Interviewer: Which surface of the target does the binder cover?

Designer: The target is a bacterial HhH-GPD domain-containing protein, and the two-helix minibinder covers a patch of helices and loops where hydrophobic side chains lie among polar and acidic ones. Structures and binding effects are presumably reasonable computed guesses, not measurements.

Interviewer: The target sequence is: MNKKEFYHIIDKISEEKKQEINNKISAFSKIKSGSNNDIFAELVFTILAAGTSAQLALNTTNILVQKNFVFNASLDDIVAKLKSCYRFYNVRGKYIYNTREYLRDSYNFNFHEIFRNIQDPHLRRSFFSSDKRIQGVGMKAASHFLRNIGFDEYAILDKHIINLMKEVGYIENDYAINKEESYLYAESILKSIAKEKRISLPVLDLALWFYKTGKIIK

The starting binder is: KRKKRAERFLEFLYEQFLRRFKKTPKFLIKKGKSKEKIVEVLLEMFVSFLKNVKNVLRNSRKKR

The two are predicted to dock like this:
């Protein structure tokens, strides 16, 4: 695929799916101003989405948030609940529990305070991606989390997006996302594309994901 | 409390600034960016760091 074909695909999908994409982005933007529990639920989603389908992560997250279970449950209860609906229940249950307790103990479970204090987009992401006590959350998961609560500065550089960038020729065929700087570099290219197309980065991401999967999920 | 959380935010900001200030120029040099572009990026990082420090200090004095 060349650059002309790539831009045509972006234009076609962003126009044909405009309403569905805009509805999804509107829903994201409401979560940032919502409750700390709703924001944490999106972090749980991204912890569960690593190495699994988005649909499985969504269904599992919905189960965990019922009756406020995940916000107060013990480690053992979280693992037991995950065992009934998810494959990596021991490891991901531990990540969710430890991350919850760390954010509670050190940051009063107050995401709004975090976002007020850390307003630079790269530092905001690094807050979640660079702290080993926020478990199961690297650059991609942190980017996904922040986009899903309404921030528009982040690209979600999954395997499909990276392979597409290689196919078009934006990055070398052996390019690897193996550190923060390599993530930021590839992200800056997508930001330039979005700017040239006069669309937001979330619109670009959802259009490219639809091209690969035929679905608009989060 | 609030004072201790402010100290955590400041420590985070300082640690991230030092790390990125060291690592980012090396990466940009590998990507062939000009010295002028590298300096511009470093200045943006420093301004961002100062803005965030100011925000943390302001927020630590807010509201009871």

The first round is R19K, where the binder's Arg19 forms a salt bridge with the target's Glu180. What happens?

Designer: Predicted affinity is about the same, so the starting design remains the current lead. Lys19 keeps the charge but only grazes Glu180, suggesting that this bridge contributes little.

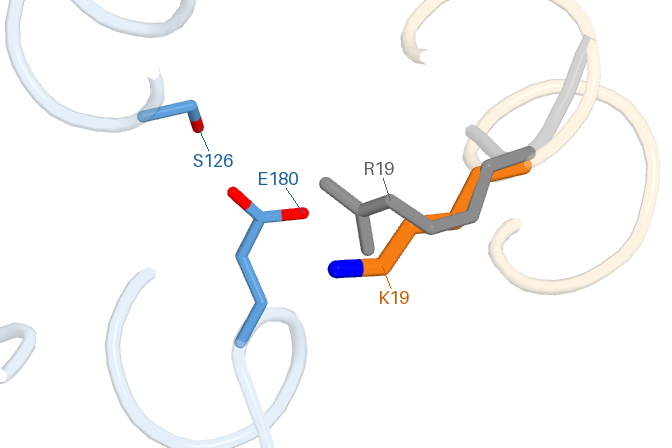
R19K beside target Ser126 and Glu180, with the old side chain gray, the new one orange and target residues blue. Each close-up shows one of several predicted models, with close polar atoms joined by dashes; only those that persist from model to model count as bonds in the text.

Interviewer: What about F9M? The binder's Phe9 nestles among target Tyr107, Glu113, Ile114, Asn117, Ile118 and Phe127.

Designer: The prediction hardly moves, and Phe9 stays. Methionine keeps those contacts except Glu113, so a flexible hydrophobic chain seems an adequate substitute.

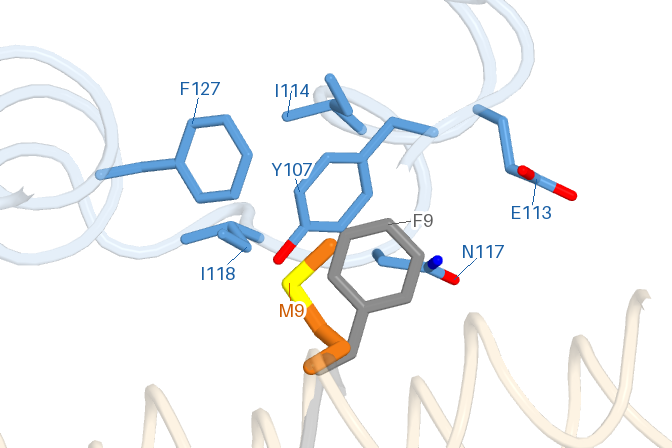
F9M among target Tyr107, Glu113, Ile114, Asn117, Ile118 and Phe127.

Interviewer: Next come F9D, F12R and R20N. Besides Phe9 in its pocket, binder Phe12 lies against target Ile118, Leu123, Ser126 and Phe127, and Arg20 against target His122.

Designer: This design is predicted to bind far more weakly and is dropped. It has no reliable placement on the target. Burying charges where two rings met hydrophobic surface is probably costly, though no single replacement can be blamed.

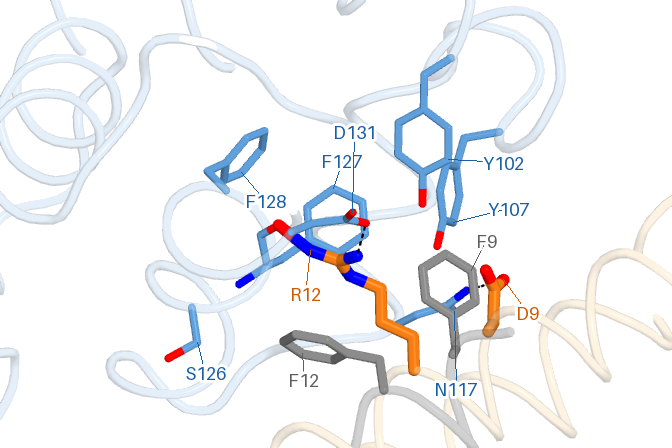
F12R and F9D near target Tyr107, Asn117, Ser126, Phe127 and Asp131.

Interviewer: And F9L, replacing that same pocket ring?

Designer: It comes out level in the prediction, leaving the current lead in place. Leucine reaches target Tyr107, Asn117, Ile118 and Phe127 but loses Glu113 and Ile114. Apparently the pocket doesn't require an aromatic.

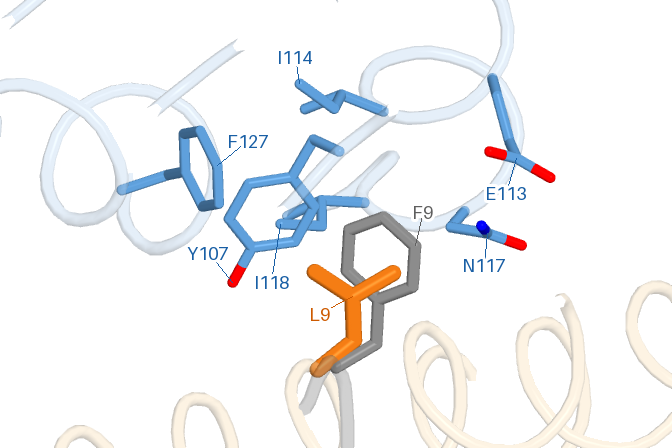
F9L with target Tyr107, Glu113, Ile114, Asn117, Ile118 and Phe127.

Interviewer: How about F9Q, F12N and N55H? They change both rings on the hydrophobic patch, plus binder Asn55, which brushes target Arg116, Asn117 and Gln119.

Designer: Predicted affinity is far lower, so none is kept. The binder's position becomes uncertain. Even uncharged amides may suit this patch poorly, since they give up water without finding good partners, but His55 could also contribute.

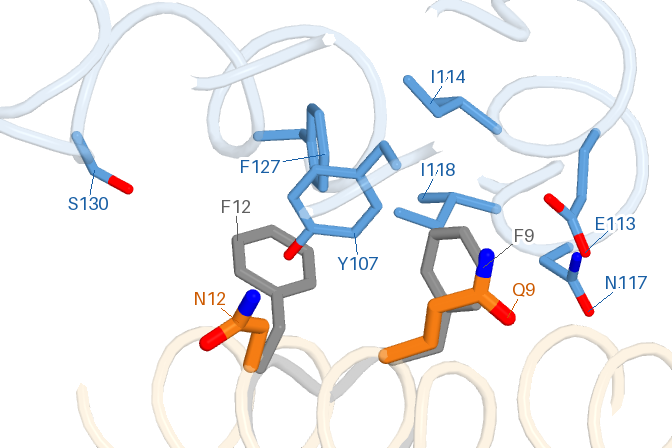
F9Q and F12N, laid onto the earlier design's pose, near target Tyr107, Ile118, Phe127 and Ser130.

Interviewer: Then R8T. Binder Arg8 rests against target Ser106 and Tyr107 and hydrogen-bonds to the Ser106 backbone.

Designer: That comes out behind in the prediction, and Arg8 stays. Threonine touches only Tyr107, and the binder's Arg5 and Phe9 also lose some contact. It is probably too short to reach the backbone that arginine holds.

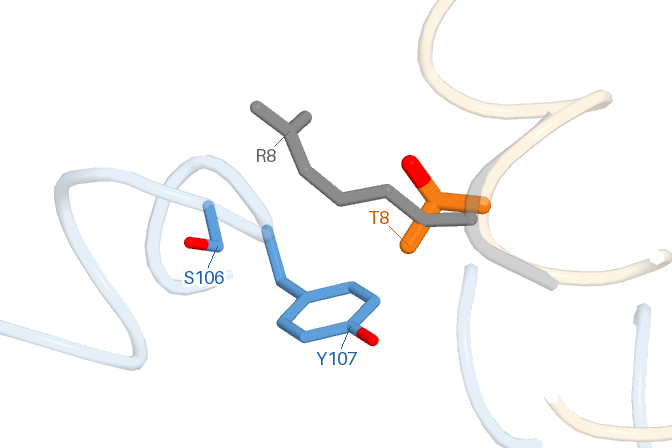
R8T beside target Ser106 and Tyr107.

Interviewer: What of R20K, M45A and N52S? In the binder, Arg20 meets target His122, Met45 has no lasting partner, and Asn52 skims the target from Asn117 to Asp120, plus Leu123.

Designer: Predicted binding is essentially unchanged, as is the current lead. Lys20 and Ser52 make only light contact, and Ala45 has no steady partner. Binder Leu13 gains target Ile118, and Asn55 bonds to the target's Asn117 backbone, so small gains may offset small losses.

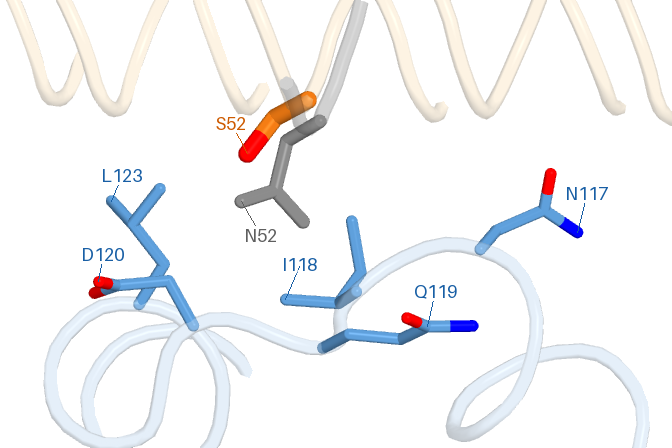
N52S near target Asn117, Ile118, Gln119, Asp120 and Leu123.

Interviewer: Now R8N, F9N and L13V. These replace the arginine at target Ser106, the pocket ring, and a leucine that grazes target Leu123.

Designer: The variant falls far behind in the prediction and is set aside. No trustworthy arrangement of the complex emerges. Shortening Arg8 while making the pocket residue polar plausibly removes neighboring anchors, although the effects can't be separated.

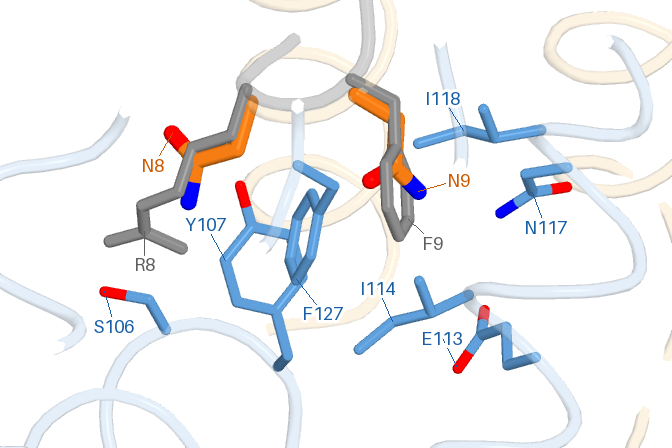
F9N and R8N near target Ser106, Tyr107, Glu113, Ile114 and Phe127.

Interviewer: What does F9Y do, at the ring between target Tyr107, Glu113 and Ile118?

Designer: It is predicted to bind more tightly and becomes the current lead. Tyr9 keeps the phenylalanine's contacts and adds a hydrogen bond to target Glu113. The likely advantage is that the ring covers hydrophobic surface while its hydroxyl meets an acid at the rim.

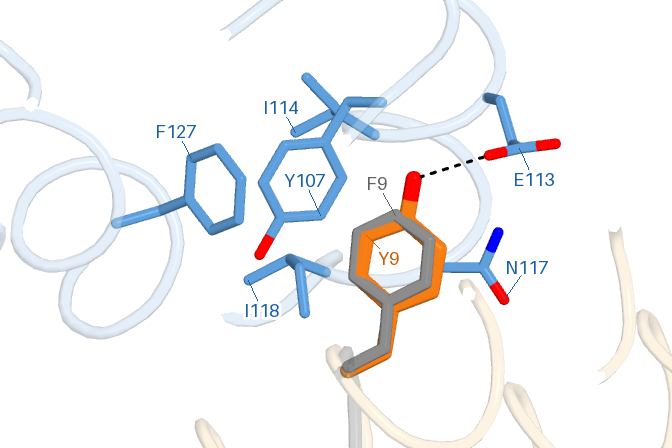
F9Y among target Tyr107, Glu113, Ile114, Asn117, Ile118 and Phe127.

Interviewer: And K23L? Binder Lys23 now just brushes target Glu181.

Designer: There is no real change in predicted affinity, so Lys23 remains. Leucine is equally peripheral, while binder Arg19 picks up a salt bridge to Glu181. This position seems to carry little load.

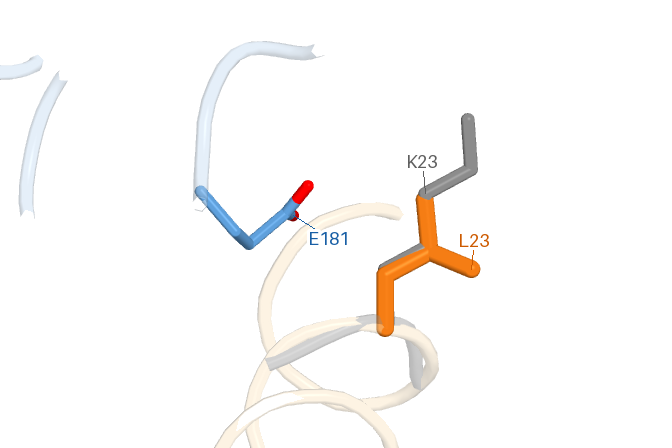
K23L beside target Glu181.

Interviewer: Next are F12V, N52V and N55Y. Binder Phe12 covers the patch around target Leu123 and Phe127, while Asn52 and Asn55 bond to the target backbone at Gln119 and Arg116, respectively.

Designer: Predicted affinity drops a long way, and the current lead stands. Val12 makes only glancing contact. Val52 leans on target Ile118, Asp120 and Leu123, and Tyr55 on Asn117 and Gln119, but both backbone bonds vanish. The new packing presumably can't repay the combined loss of ring and bonds.

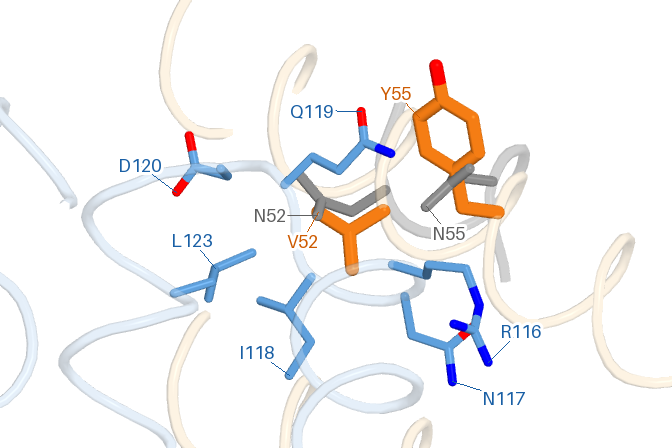
N52V and N55Y along target Arg116 through Asp120, with Leu123.

Interviewer: What about Q16A, R20L and S60F? Binder Gln16 touches target Leu123 and bonds to Ser130. Arg20 now only skims target Asp120, His122, Leu123 and Glu180, and Ser60 has no steady partner.

Designer: Together they come out ahead in the prediction, and all three enter the current lead. Leu20 lies against target Glu180, while Ala16 and Phe60 touch the target lightly. Binder Leu13, Lys23 and Phe27 gain target Leu123, Glu181 and Tyr175, respectively, though Tyr9 loses Phe127. The helix may settle better, and alanine and leucine favor helices, but no replacement earns the credit alone.

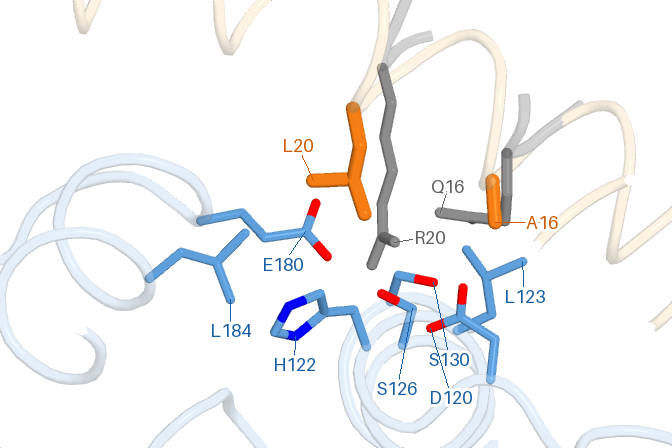
R20L and Q16A near target His122, Leu123, Ser126, Ser130 and Glu180.

Interviewer: Then Y9H, K23Y and F60V. Binder Tyr9 fills the pocket and bonds to target Glu113, Lys23 meets target Glu181, and Phe60 grazes target Glu113 and Asn117.

Designer: The result is predicted to bind much more weakly and isn't kept. His9 bonds to target Asn117 but loses Glu113 and Ile118, Tyr23 hardly reaches Glu181, and Val60 has no stable contact. Binder Asn52 and Asn55 also lose backbone bonds. A smaller, more polar pocket ring is a plausible cause, though it isn't isolated.

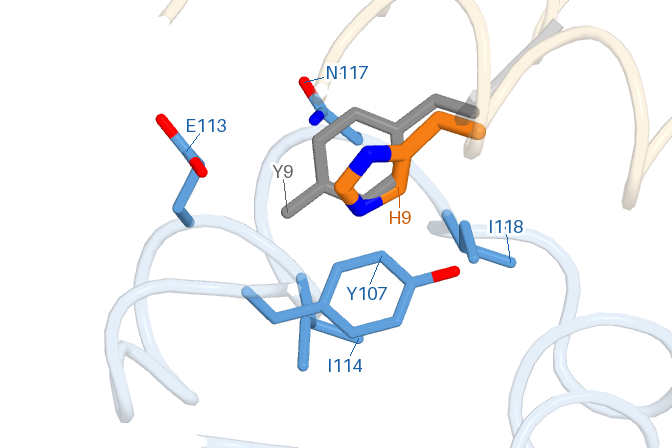
Y9H among target Tyr107, Glu113, Ile114, Asn117 and Ile118.

Interviewer: How do L20W, K31Q and F60Y fare? Binder Leu20 meets target Glu180, Lys31 pairs with target Glu172 and touches Tyr185, and Phe60 has that same light contact.

Designer: They tie with the current lead in the prediction and aren't adopted. Trp20 reaches target His122, Leu123 and Leu184, Gln31 keeps Tyr185 without the salt bridge, and Tyr60 finds no lasting partner. Tryptophan's broader packing may balance the lost charge pair, or neither may matter much.

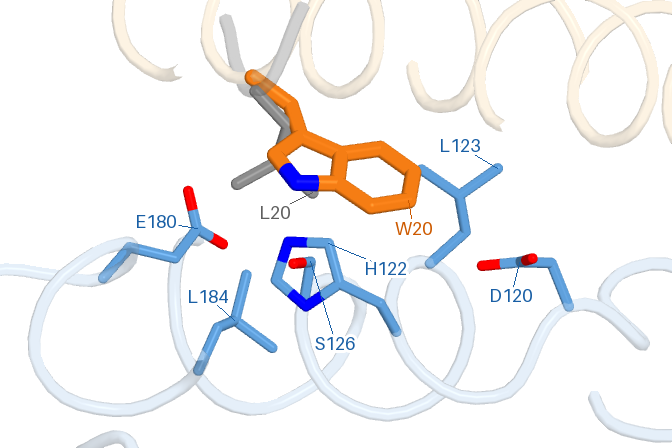
L20W near target His122, Leu123, Glu180 and Leu184.

Interviewer: And Y9F, L28I and K31W? Binder Tyr9 bonds to target Glu113, Leu28 brushes target Tyr185, and Lys31 bridges to target Glu172.

Designer: Predicted affinity is much lower, so the current lead holds. Phe9 keeps the packing without the hydrogen bond, Ile28 drifts from the target, and Trp31 meets target Tyr175 and Tyr185 with no salt bridge. Binder Leu13 also loses its contacts. Removing the hydroxyl probably explains part of the drop, given the gain from F9Y alone.

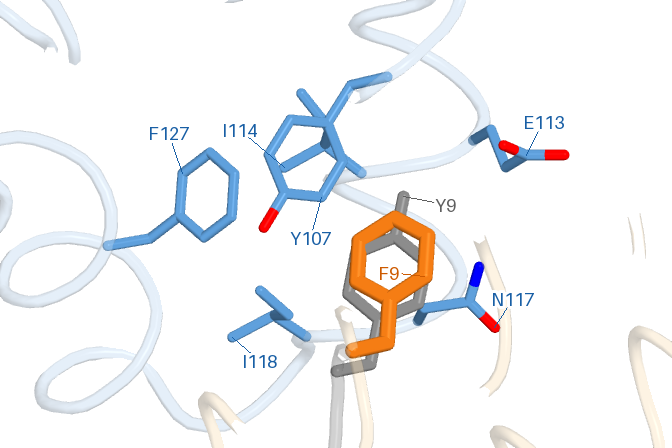
Y9F with target Tyr107, Glu113, Ile114, Asn117, Ile118 and Phe127.

Interviewer: Which design is best overall?

Designer: The one carrying F9Y, Q16A, R20L and S60F, which is predicted to bind more tightly than the start, with a confidently modelled interface.

Its sequence is: KRKKRAERYLEFLYEAFLRLFKKTPKFLIKKGKSKEKIVEVLLEMFVSFLKNVKNVLRNFRKKR

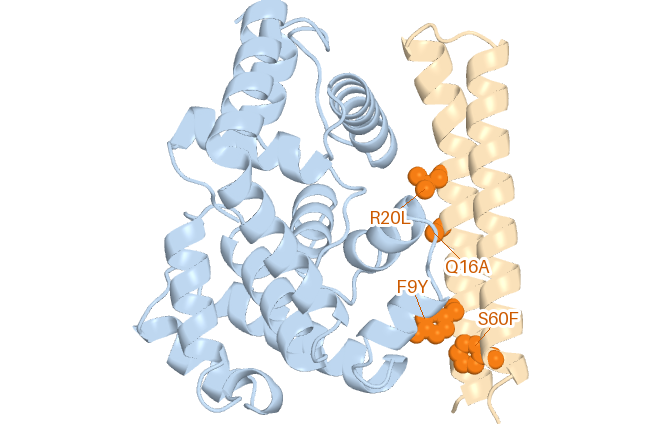
The final complex, with the target pale blue, the binder pale orange and side chains differing from the start as orange spheres.

Interviewer: So what does this target want from a binder?

Designer: The predictions favor a hydrophobic center with well-placed polar groups around it. Binder position 9 does best with tyrosine, bonded to target Glu113, while phenylalanine, methionine and leucine trail it about equally. Position 8 favors arginine over threonine, apparently for its reach to the target's Ser106 backbone.

On less direct evidence, they favor a large hydrophobic residue at 12, over target Ile118, Leu123 and Phe127, and asparagines at 52 and 55 along the target backbone. Ala16, Leu20 and Phe60 are favored as a set. Binder Phe27 covers target Tyr175 and Tyr185 but is untested, while positions 19 and 23 tolerate the replacements tried.

The combinations to avoid put charged or small polar residues at 9 and 12, or shrink the ring at 12 while giving up the backbone bonds.